# Side-chain swaps in a minibinder against MinC

The target is the probable septum site-determining protein MinC from Shewanella oneidensis.

Target sequence: MSKPSLELKGATFTLSVLHINSSDLNAVMAELDSKLAQAPQFFLGAPLVVNLSAIQDSNFNLRGLKELLLSRQLVIVGITGATTVLSNQAKTLGLAIVKAGKQTASPPPAPRQTKVLKQNIRSGQQVYAKNGDLIIFGAVGNGAEVIADGSIHIYGALRGKAMAGAAGDTTAVIIAHSLEAELVSIAGQYWLAENLQQHSSDKSGCIRLNGESLIVESLPL

Starting binder sequence: SDEELRRELEAVEELFRQYPNPLEYAVYYFSQARRILQKAEEAGNEELVRQIRSFMARVHNHFFSEYLEYKNQ

The predicted pose of the binder on its target:
Amino acid sequence: MSKPSLELKGATFTLSVLHINSSDLNAVMAELDSKLAQAPQFFLGAPLVVNLSAIQDSNFNLRGLKELLLSRQLVIVGITGATTVLSNQAKTLGLAIVKAGKQTASPPPAPRQTKVLKQNIRSGQQVYAKNGDLIIFGAVGNGAEVIADGSIHIYGALRGKAMAGAAGDTTAVIIAHSLEAELVSIAGQYWLAENLQQHSSDKSGCIRLNGESLIVESLPL
Amino acid sequence: SDEELRRELEAVEELFRQYPNPLEYAVYYFSQARRILQKAEEAGNEELVRQIRSFMARVHNHFFSEYLEYKNQ
Repeated sequence: MSKPSLELKGATFTLSVLHINSSDLNAVMAELDSKLAQAPQFFLGAPLVVNLSAIQDSNFNLRGLKELLLSRQLVIVGITGATTVLSNQAKTLGLAIVKAGKQTASPPPAPRQTKVLKQNIRSGQQVYAKNGDLIIFGAVGNGAEVIADGSIHIYGALRGKAMAGAAGDTTAVIIAHSLEAELVSIAGQYWLAENLQQHSSDKSGCIRLNGESLIVESLPL
Repeated sequence: SDEELRRELEAVEELFRQYPNPLEYAVYYFSQARRILQKAEEAGNEELVRQIRSFMARVHNHFFSEYLEYKNQ
């Protein structure tokens, strides 16, 4: 089969952020030109995000800034930190509105230990994630058991047994793409297949404790 | 307050947007969403409850799609 003519994929790119601290474009560009003279090759054609958090003037000349930067071969691809008015101006100029997440480029805090298995768990097999969470890329078959001291996420059909919060963690959950389990348990509270069938009509679901009782929540569209 | 809960949800959603791929973070996203969901349920904010459940579904479906791609390699 021939290769498709396009693909849509997500990716992460590191971009320079230009912070604008003054509405006076002459002053801004004079300072920028000085910086460009010091390092001319680092900025040629470079995509920039412009941070406008210091600019409260609704009459700020964003179009002028864009044109002045482009004349120095600096391309604004987006803005961040802007007022609503400036954000609307940016949209009319074809600039992306980049949400300011956390300022650091660091990933989120490391999760507690997570055991990841990319396989089906078959009858007679048992998997235990001690002191951590368990993620299964695959199905958990009839007669198979998956156990974790934390939560269990199954990207596939859960037909066997899943026991989350095995050491008493009542905040643990069980998530499966298809909840067809023989048994689900969280911190010692359990449902057998009959109980589960009475509460689940959806393919995907989340089992959790609400007080002393299990509940199942559908994962909606 | 309802506004604080919305901000908490937006923060988790933004983090997922920035870091959608590390599979080990799936548990973290659900854990944070569940915490906010419990507070929204206690506050009786049905709209926020629906938004949080929608987010949880998006996270699940994202990683399920990743599994389907893996399975088909």

Nothing here is measured at the bench; every structure and every effect on binding is a computed prediction.

## Candidate 1: V27H

In the prediction, V27H appears severely detrimental to binding compared with the starting design, which serves as the template. Val27, in the binder's second helix, rests against Asp133, Ile135 and His153 of MinC. With histidine in its place, the binder can no longer be positioned reliably on the target, so there are no new contacts to inspect. A reasonable inference is that a site suited to a compact, nonpolar side chain cannot accommodate a larger, polar ring. The template keeps Val27.

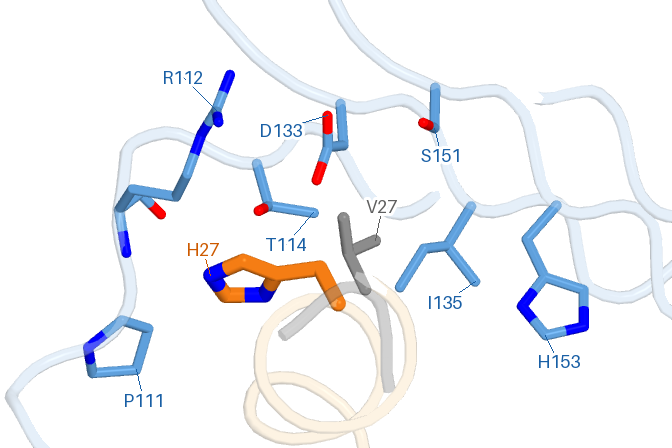
The V27H swap near MinC Asp133, Ile135 and His153, with the old side chain in gray, the new one in orange and target residues in blue. These views use one predicted model apiece and draw its polar contacts as dashes; the text follows the consensus of the predictions, so the two can differ.

## Candidate 2: E14A

Predicted affinity for the E14A variant stays about the same. Binder position 14 lies in the first helix, and neither glutamate nor alanine keeps up a contact with the target there. Elsewhere, binder Tyr19 gains a hydrogen bond to MinC Thr104, while binder Glu41 loses its salt bridge to MinC Arg208. Trimming a side chain outside the interface seems to cost little and offer little, and the swap is not adopted.

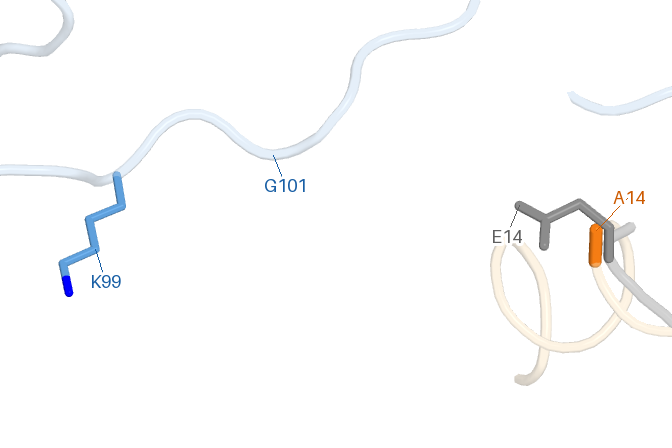
The E14A swap, shown with MinC Lys99 and Gly101.

## Candidate 3: Y28W

The computed binding call for Y28W is essentially no change. Tyr28, in the binder's second helix, only grazes MinC Pro109, whereas the broader tryptophan ring lies against both Pro108 and Pro109. Aromatic rings often pair well with proline, but the added contact with this target loop brings no evident advantage. The template keeps Tyr28.

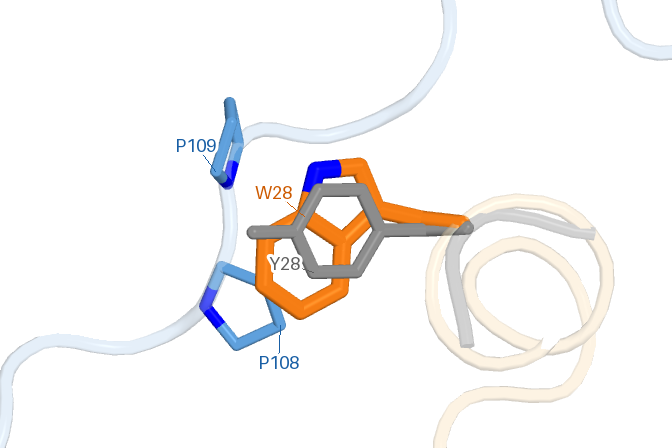
The Y28W swap beside MinC Pro108 and Pro109.

## Candidate 4: F63M

As modelled, F63M appears detrimental to binding. Phe63, in the binder's third helix, leans on MinC Tyr155. Methionine keeps that contact and also reaches MinC Phe137, but binder Tyr70 parts from Phe137 and binder Leu23 from MinC Ile135. A rigid ring may support this aromatic patch better than a flexible chain does, even when the chain touches more neighbours. Phe63 stays.

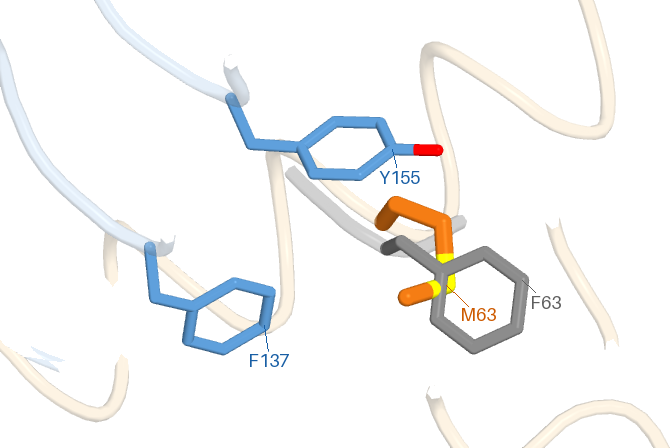
The F63M swap beside MinC Phe137 and Tyr155.

## Candidate 5: N21D/V27A/N45D/A57L

Predicted affinity for the N21D/V27A/N45D/A57L variant is about level with the template's. Binder positions 21 and 45 sit in loops and make no lasting contact with MinC before or after. Ala27 retains valine's target partners, Asp133, Ile135 and His153, and Leu57 in the third helix meets MinC Leu219 and Pro220 just as alanine does.

Binder Phe30 spreads onto more of the target, while binder His60 loses its hydrogen bond to MinC His177. A smaller nonpolar residue seems acceptable at position 27, although opposing effects could cancel within the group. None of these swaps enters the template here.

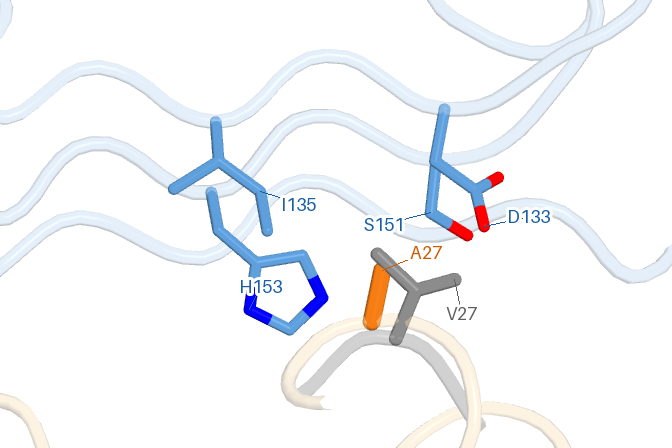
The V27A swap with MinC Asp133, Ile135, Ser151 and His153.

## Candidate 6: E24V/V27N/R34H/A57V

For E24V/V27N/R34H/A57V, the computed binding call is a large loss. All of these swaps alter interface residues. In the template, binder Glu24 lies against MinC Pro111 and Thr114, and binder Arg34 hydrogen-bonds to the backbone of MinC Thr171 and runs alongside its Arg208. Binder Val27 and Ala57 occupy the sites already described.

The variant yields no trustworthy arrangement of the complex. Asn27 is a plausible suspect, since it puts a polar group where histidine is also poorly tolerated, but its effect cannot be separated from the others. The template is unchanged.

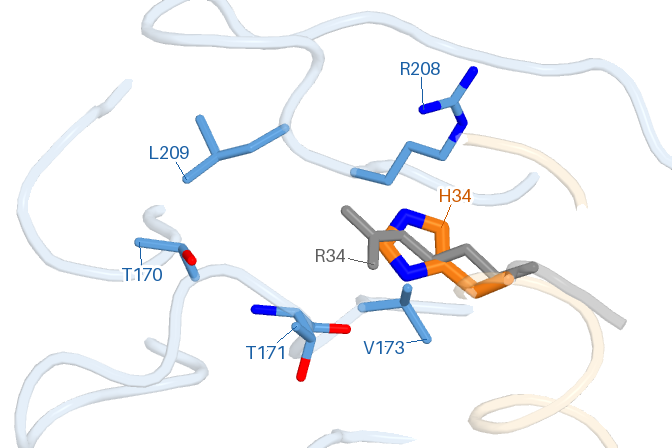
The R34H swap near MinC Thr171, Val173 and Arg208.

## Candidate 7: F64S

F64S appears inconsequential for predicted binding. Phe64, in the binder's third helix, sits against MinC Tyr155 and His177. Serine gives up that packing and forms a hydrogen bond to His177. The binder also shifts on the target, with its Gln18 and Tyr19 picking up contacts to MinC Thr104. These new interactions may offset the missing ring, so the result does not show that phenylalanine contributes nothing. The template keeps Phe64.

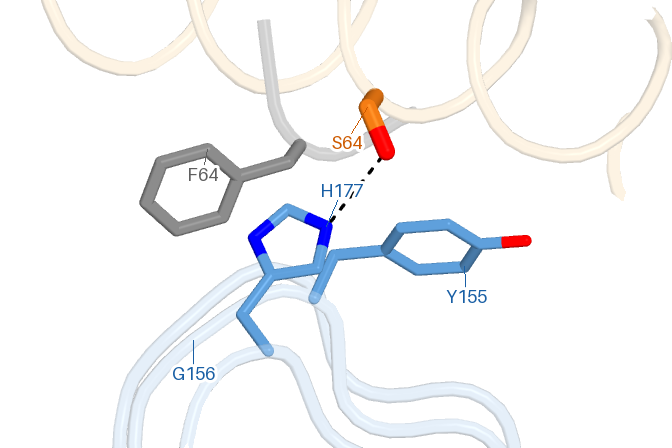
The F64S swap with MinC Tyr155, Gly156 and His177.

## Candidate 8: S31R

Predicted affinity for the S31R variant goes up slightly. Ser31, in the binder's second helix, has no consistent partner on the target. The much longer arginine reaches MinC Asp133 and forms a salt bridge. It also brings its positive charge near MinC Arg112, and that repulsion may be why the benefit is small. This candidate becomes the template.

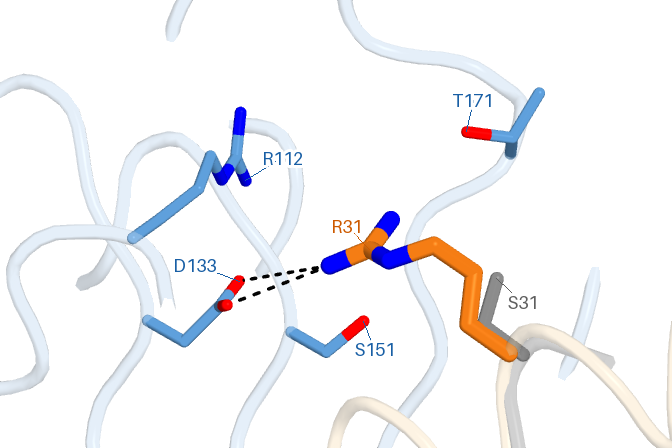
The S31R swap near MinC Arg112 and Asp133.

## Candidate 9: R31Q

The computed binding call for R31Q is a loss. Glutamine is fairly long and polar but uncharged, and it only brushes MinC Arg112, Asp133 and Ser151. The swap removes both the salt bridge to Asp133 and the repulsion from Arg112, so the result suggests that the attraction outweighs the repulsion. Other losses, including the bridge from binder Glu41 to MinC Arg208, may contribute. Arg31 is retained.

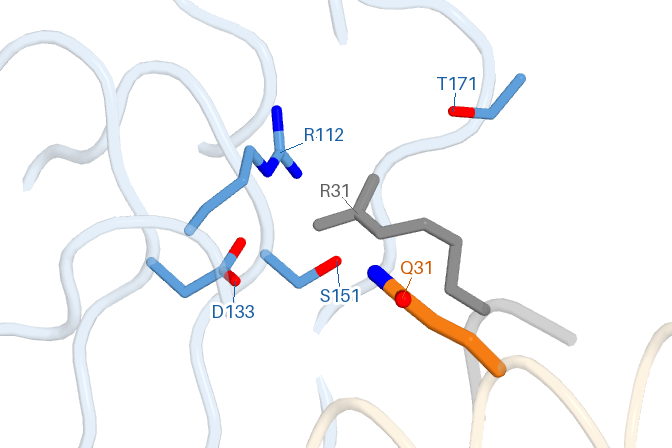
The R31Q swap near MinC Arg112, Asp133 and Ser151.

## Candidate 10: Q18R

In the model, Q18R appears to matter little for binding. Gln18, at the end of the binder's first helix, makes only glancing contact with MinC Thr14 and Thr104. Arginine settles against MinC Ala105 but, unlike Arg31, forms no salt bridge. Added positive charge may therefore need an acidic partner within reach to be useful. The template keeps Gln18.

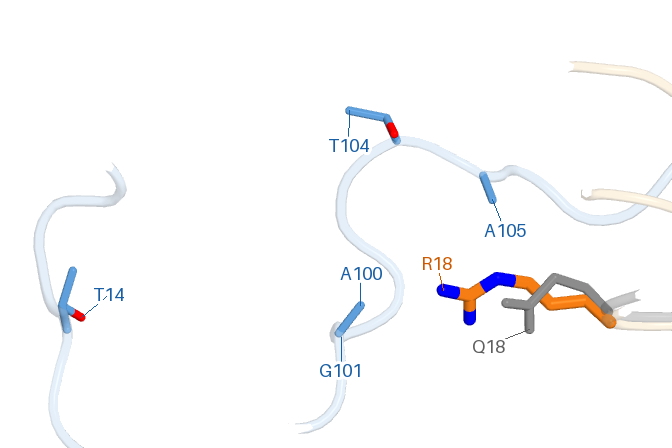
The Q18R swap with MinC Thr14, Thr104 and Ala105.

## Candidate 11: L15E

Predicted affinity for the L15E variant holds roughly steady. Leu15, in the binder's first helix, touches MinC Pro108, and glutamate does the same, perhaps through the nonpolar stem of its side chain. Nearby, binder Gln18 gains a hydrogen bond to the backbone of MinC Ala105. As with Y28W, a change along the target's proline-rich loop has little net effect, and the swap is left out.

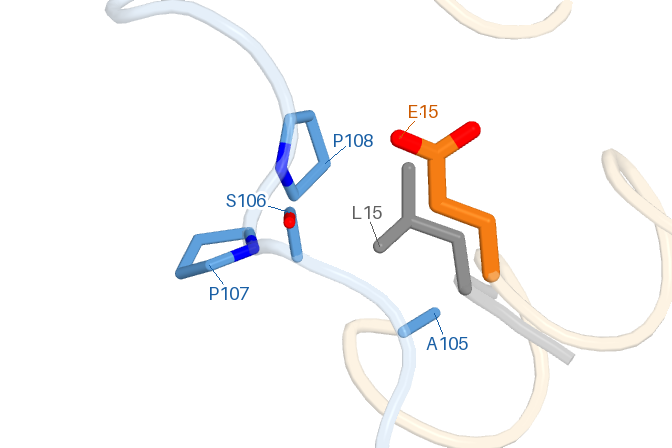
The L15E swap alongside MinC Ala105, Ser106, Pro107 and Pro108.

## Candidate 12: E14R/E41V/E66L/Y70F

The modelled binding call for E14R/E41V/E66L/Y70F is no appreciable change. Binder Arg14 finds no stable partner. Val41, in the second helix, gives up glutamate's salt bridge to MinC Arg208 but also escapes the like charge of MinC Glu217.

In the binder's third helix, Leu66 lies against MinC Phe137, which glutamate only skims. Phe70 keeps tyrosine's packing with MinC Lys118 and Phe137 but, lacking the hydroxyl, loses the hydrogen bond to the Lys118 backbone. These effects may cancel, or each may be small. The template stays as it is.

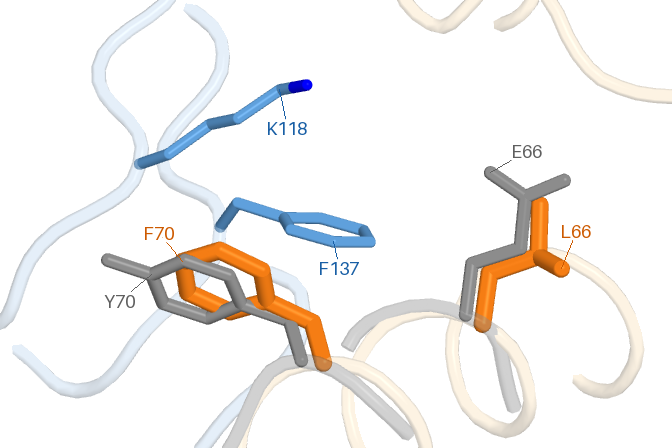
The Y70F and E66L swaps beside MinC Lys118 and Phe137.

## Candidate 13: Q18K/R31S/A57S/E66L

Q18K/R31S/A57S/E66L appears strongly detrimental to predicted binding. Returning binder position 31 to serine replaces the salt bridge to MinC Asp133 with a hydrogen bond. Binder Ser57 keeps alanine's contact with MinC Pro220 but not with Leu219. The binder shifts, its Lys18 stays at the fringe of the interface, and its Leu66 has no persistent target contact.

Losing Arg31 probably contributes, but its introduction gives only a slight gain, so it is unlikely to explain the whole drop. No single swap can be blamed, and the candidate is set aside.

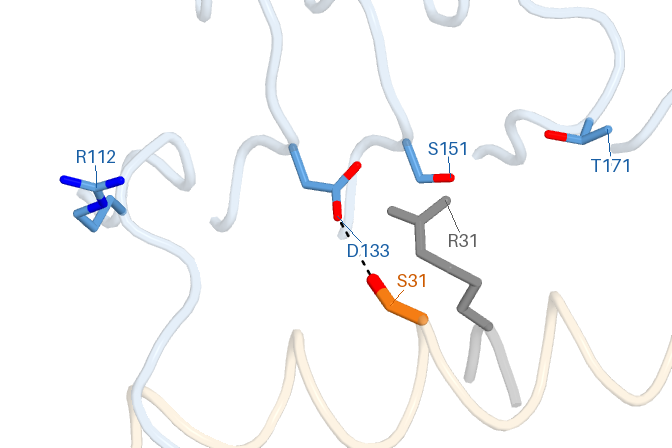
The R31S swap near MinC Arg112 and Asp133.

## Candidate 14: A57D

Predicted affinity for the A57D variant goes up. Binder Ala57 touches MinC Leu219 and Pro220, near the end of the target chain. Aspartate keeps the Pro220 contact and adds a hydrogen bond to the backbone of MinC Leu221, while binder Arg53 and Met56 close in on that same leucine. Farther along the helix, binder Glu66 meets MinC Phe137.

The hydrogen bond plausibly holds the target's tail against the third helix, an interaction seen with neither leucine nor serine at position 57. The gain comes despite the loss of the salt bridge between binder Glu41 and MinC Arg208. The template now carries S31R/A57D.

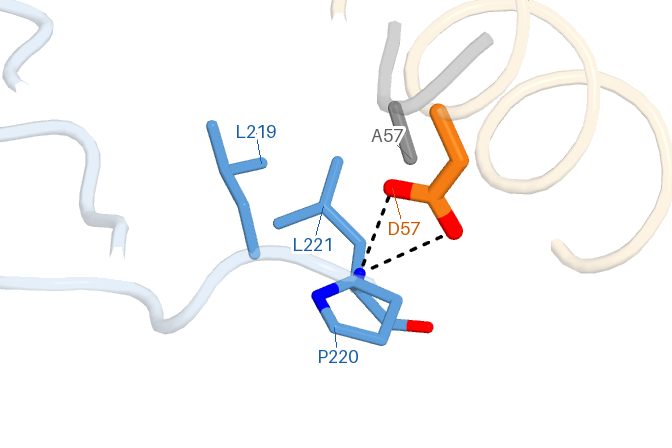
The A57D swap with MinC Leu219, Pro220 and Leu221.

## Candidate 15: V27A/Q38D/E66L/Y70W

The computed binding call for V27A/Q38D/E66L/Y70W is a large gain. Binder Ala27 stays against MinC Asp133 and His153 but no longer reaches Ile135. Position 38, in the binder's second helix, has no regular target contact as either glutamine or aspartate. Leu66 replaces a charged side chain with a nonpolar one against MinC Phe137. Trp70 loses tyrosine's backbone hydrogen bond but presents a larger ring to MinC Lys118 and Phe137.

Better burial of Phe137 is one possible explanation, though the contacts alone do not account for so large a gain. V27A and E66L each occur in earlier groups that bring no improvement, and none of these swaps is tested alone, so the credit belongs to the combination. The whole set is carried forward.

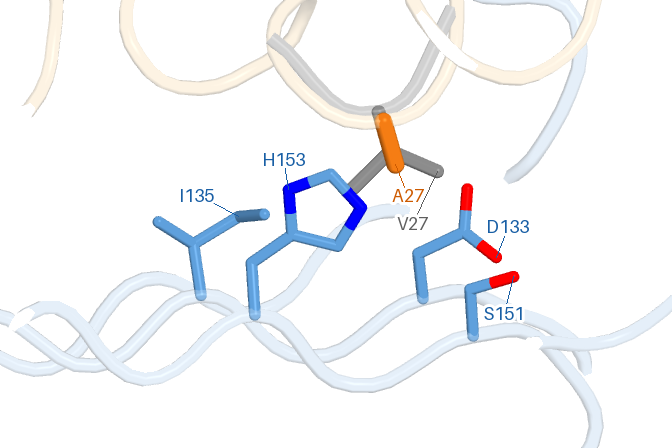
The V27A swap near MinC Asp133, Ile135 and His153.

## The resulting design

The best design overall is candidate 15, which differs from the start by V27A/S31R/Q38D/A57D/E66L/Y70W. It is predicted to bind far better than the starting design, and its interface is modelled with confidence.

Final binder sequence: SDEELRRELEAVEELFRQYPNPLEYAAYYFRQARRILDKAEEAGNEELVRQIRSFMDRVHNHFFSLYLEWKNQ

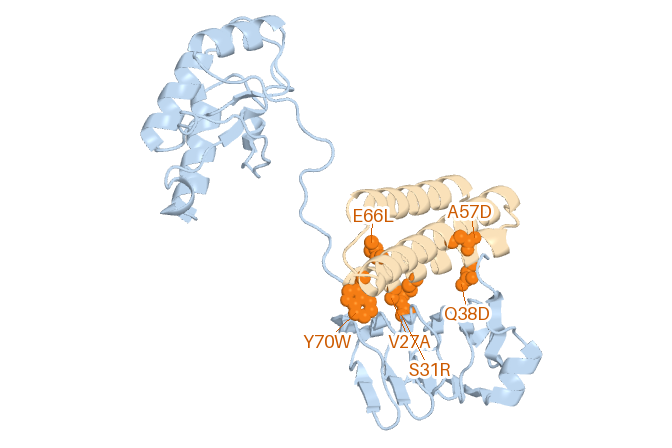
The whole final complex, with MinC in pale blue, the binder in pale orange and the side chains that differ from the start as orange spheres.

## What MinC asks of a binder

The predictions favor a largely nonpolar and aromatic interface carried by the binder's second and third helices. On the second helix, Leu23 meets MinC Val116 and Phe137, and Phe30 meets MinC His153, Ile175 and Cys206. Between them, position 27 suits a small nonpolar residue, alanine or valine. On the third helix, His60, Phe63, Phe64 and Tyr67 gather around MinC Tyr155, while Leu66, Tyr67 and Trp70 cover MinC Phe137. Leu66 and Trp70 are supported only as part of a group, and positions 23, 30, 60 and 67 only by their contacts.

Polar residues are favored where they have a specific partner: arginine at binder position 31 for MinC Asp133, and aspartate at position 57 for the backbone of MinC Leu221. The swaps tried at binder positions 14, 15, 18 and 28 make little difference on their own, and position 64 tolerates serine. The predictions argue against a larger, polar side chain at position 27, against removing the positive charge at position 31, and against trading the ring at position 63 for methionine.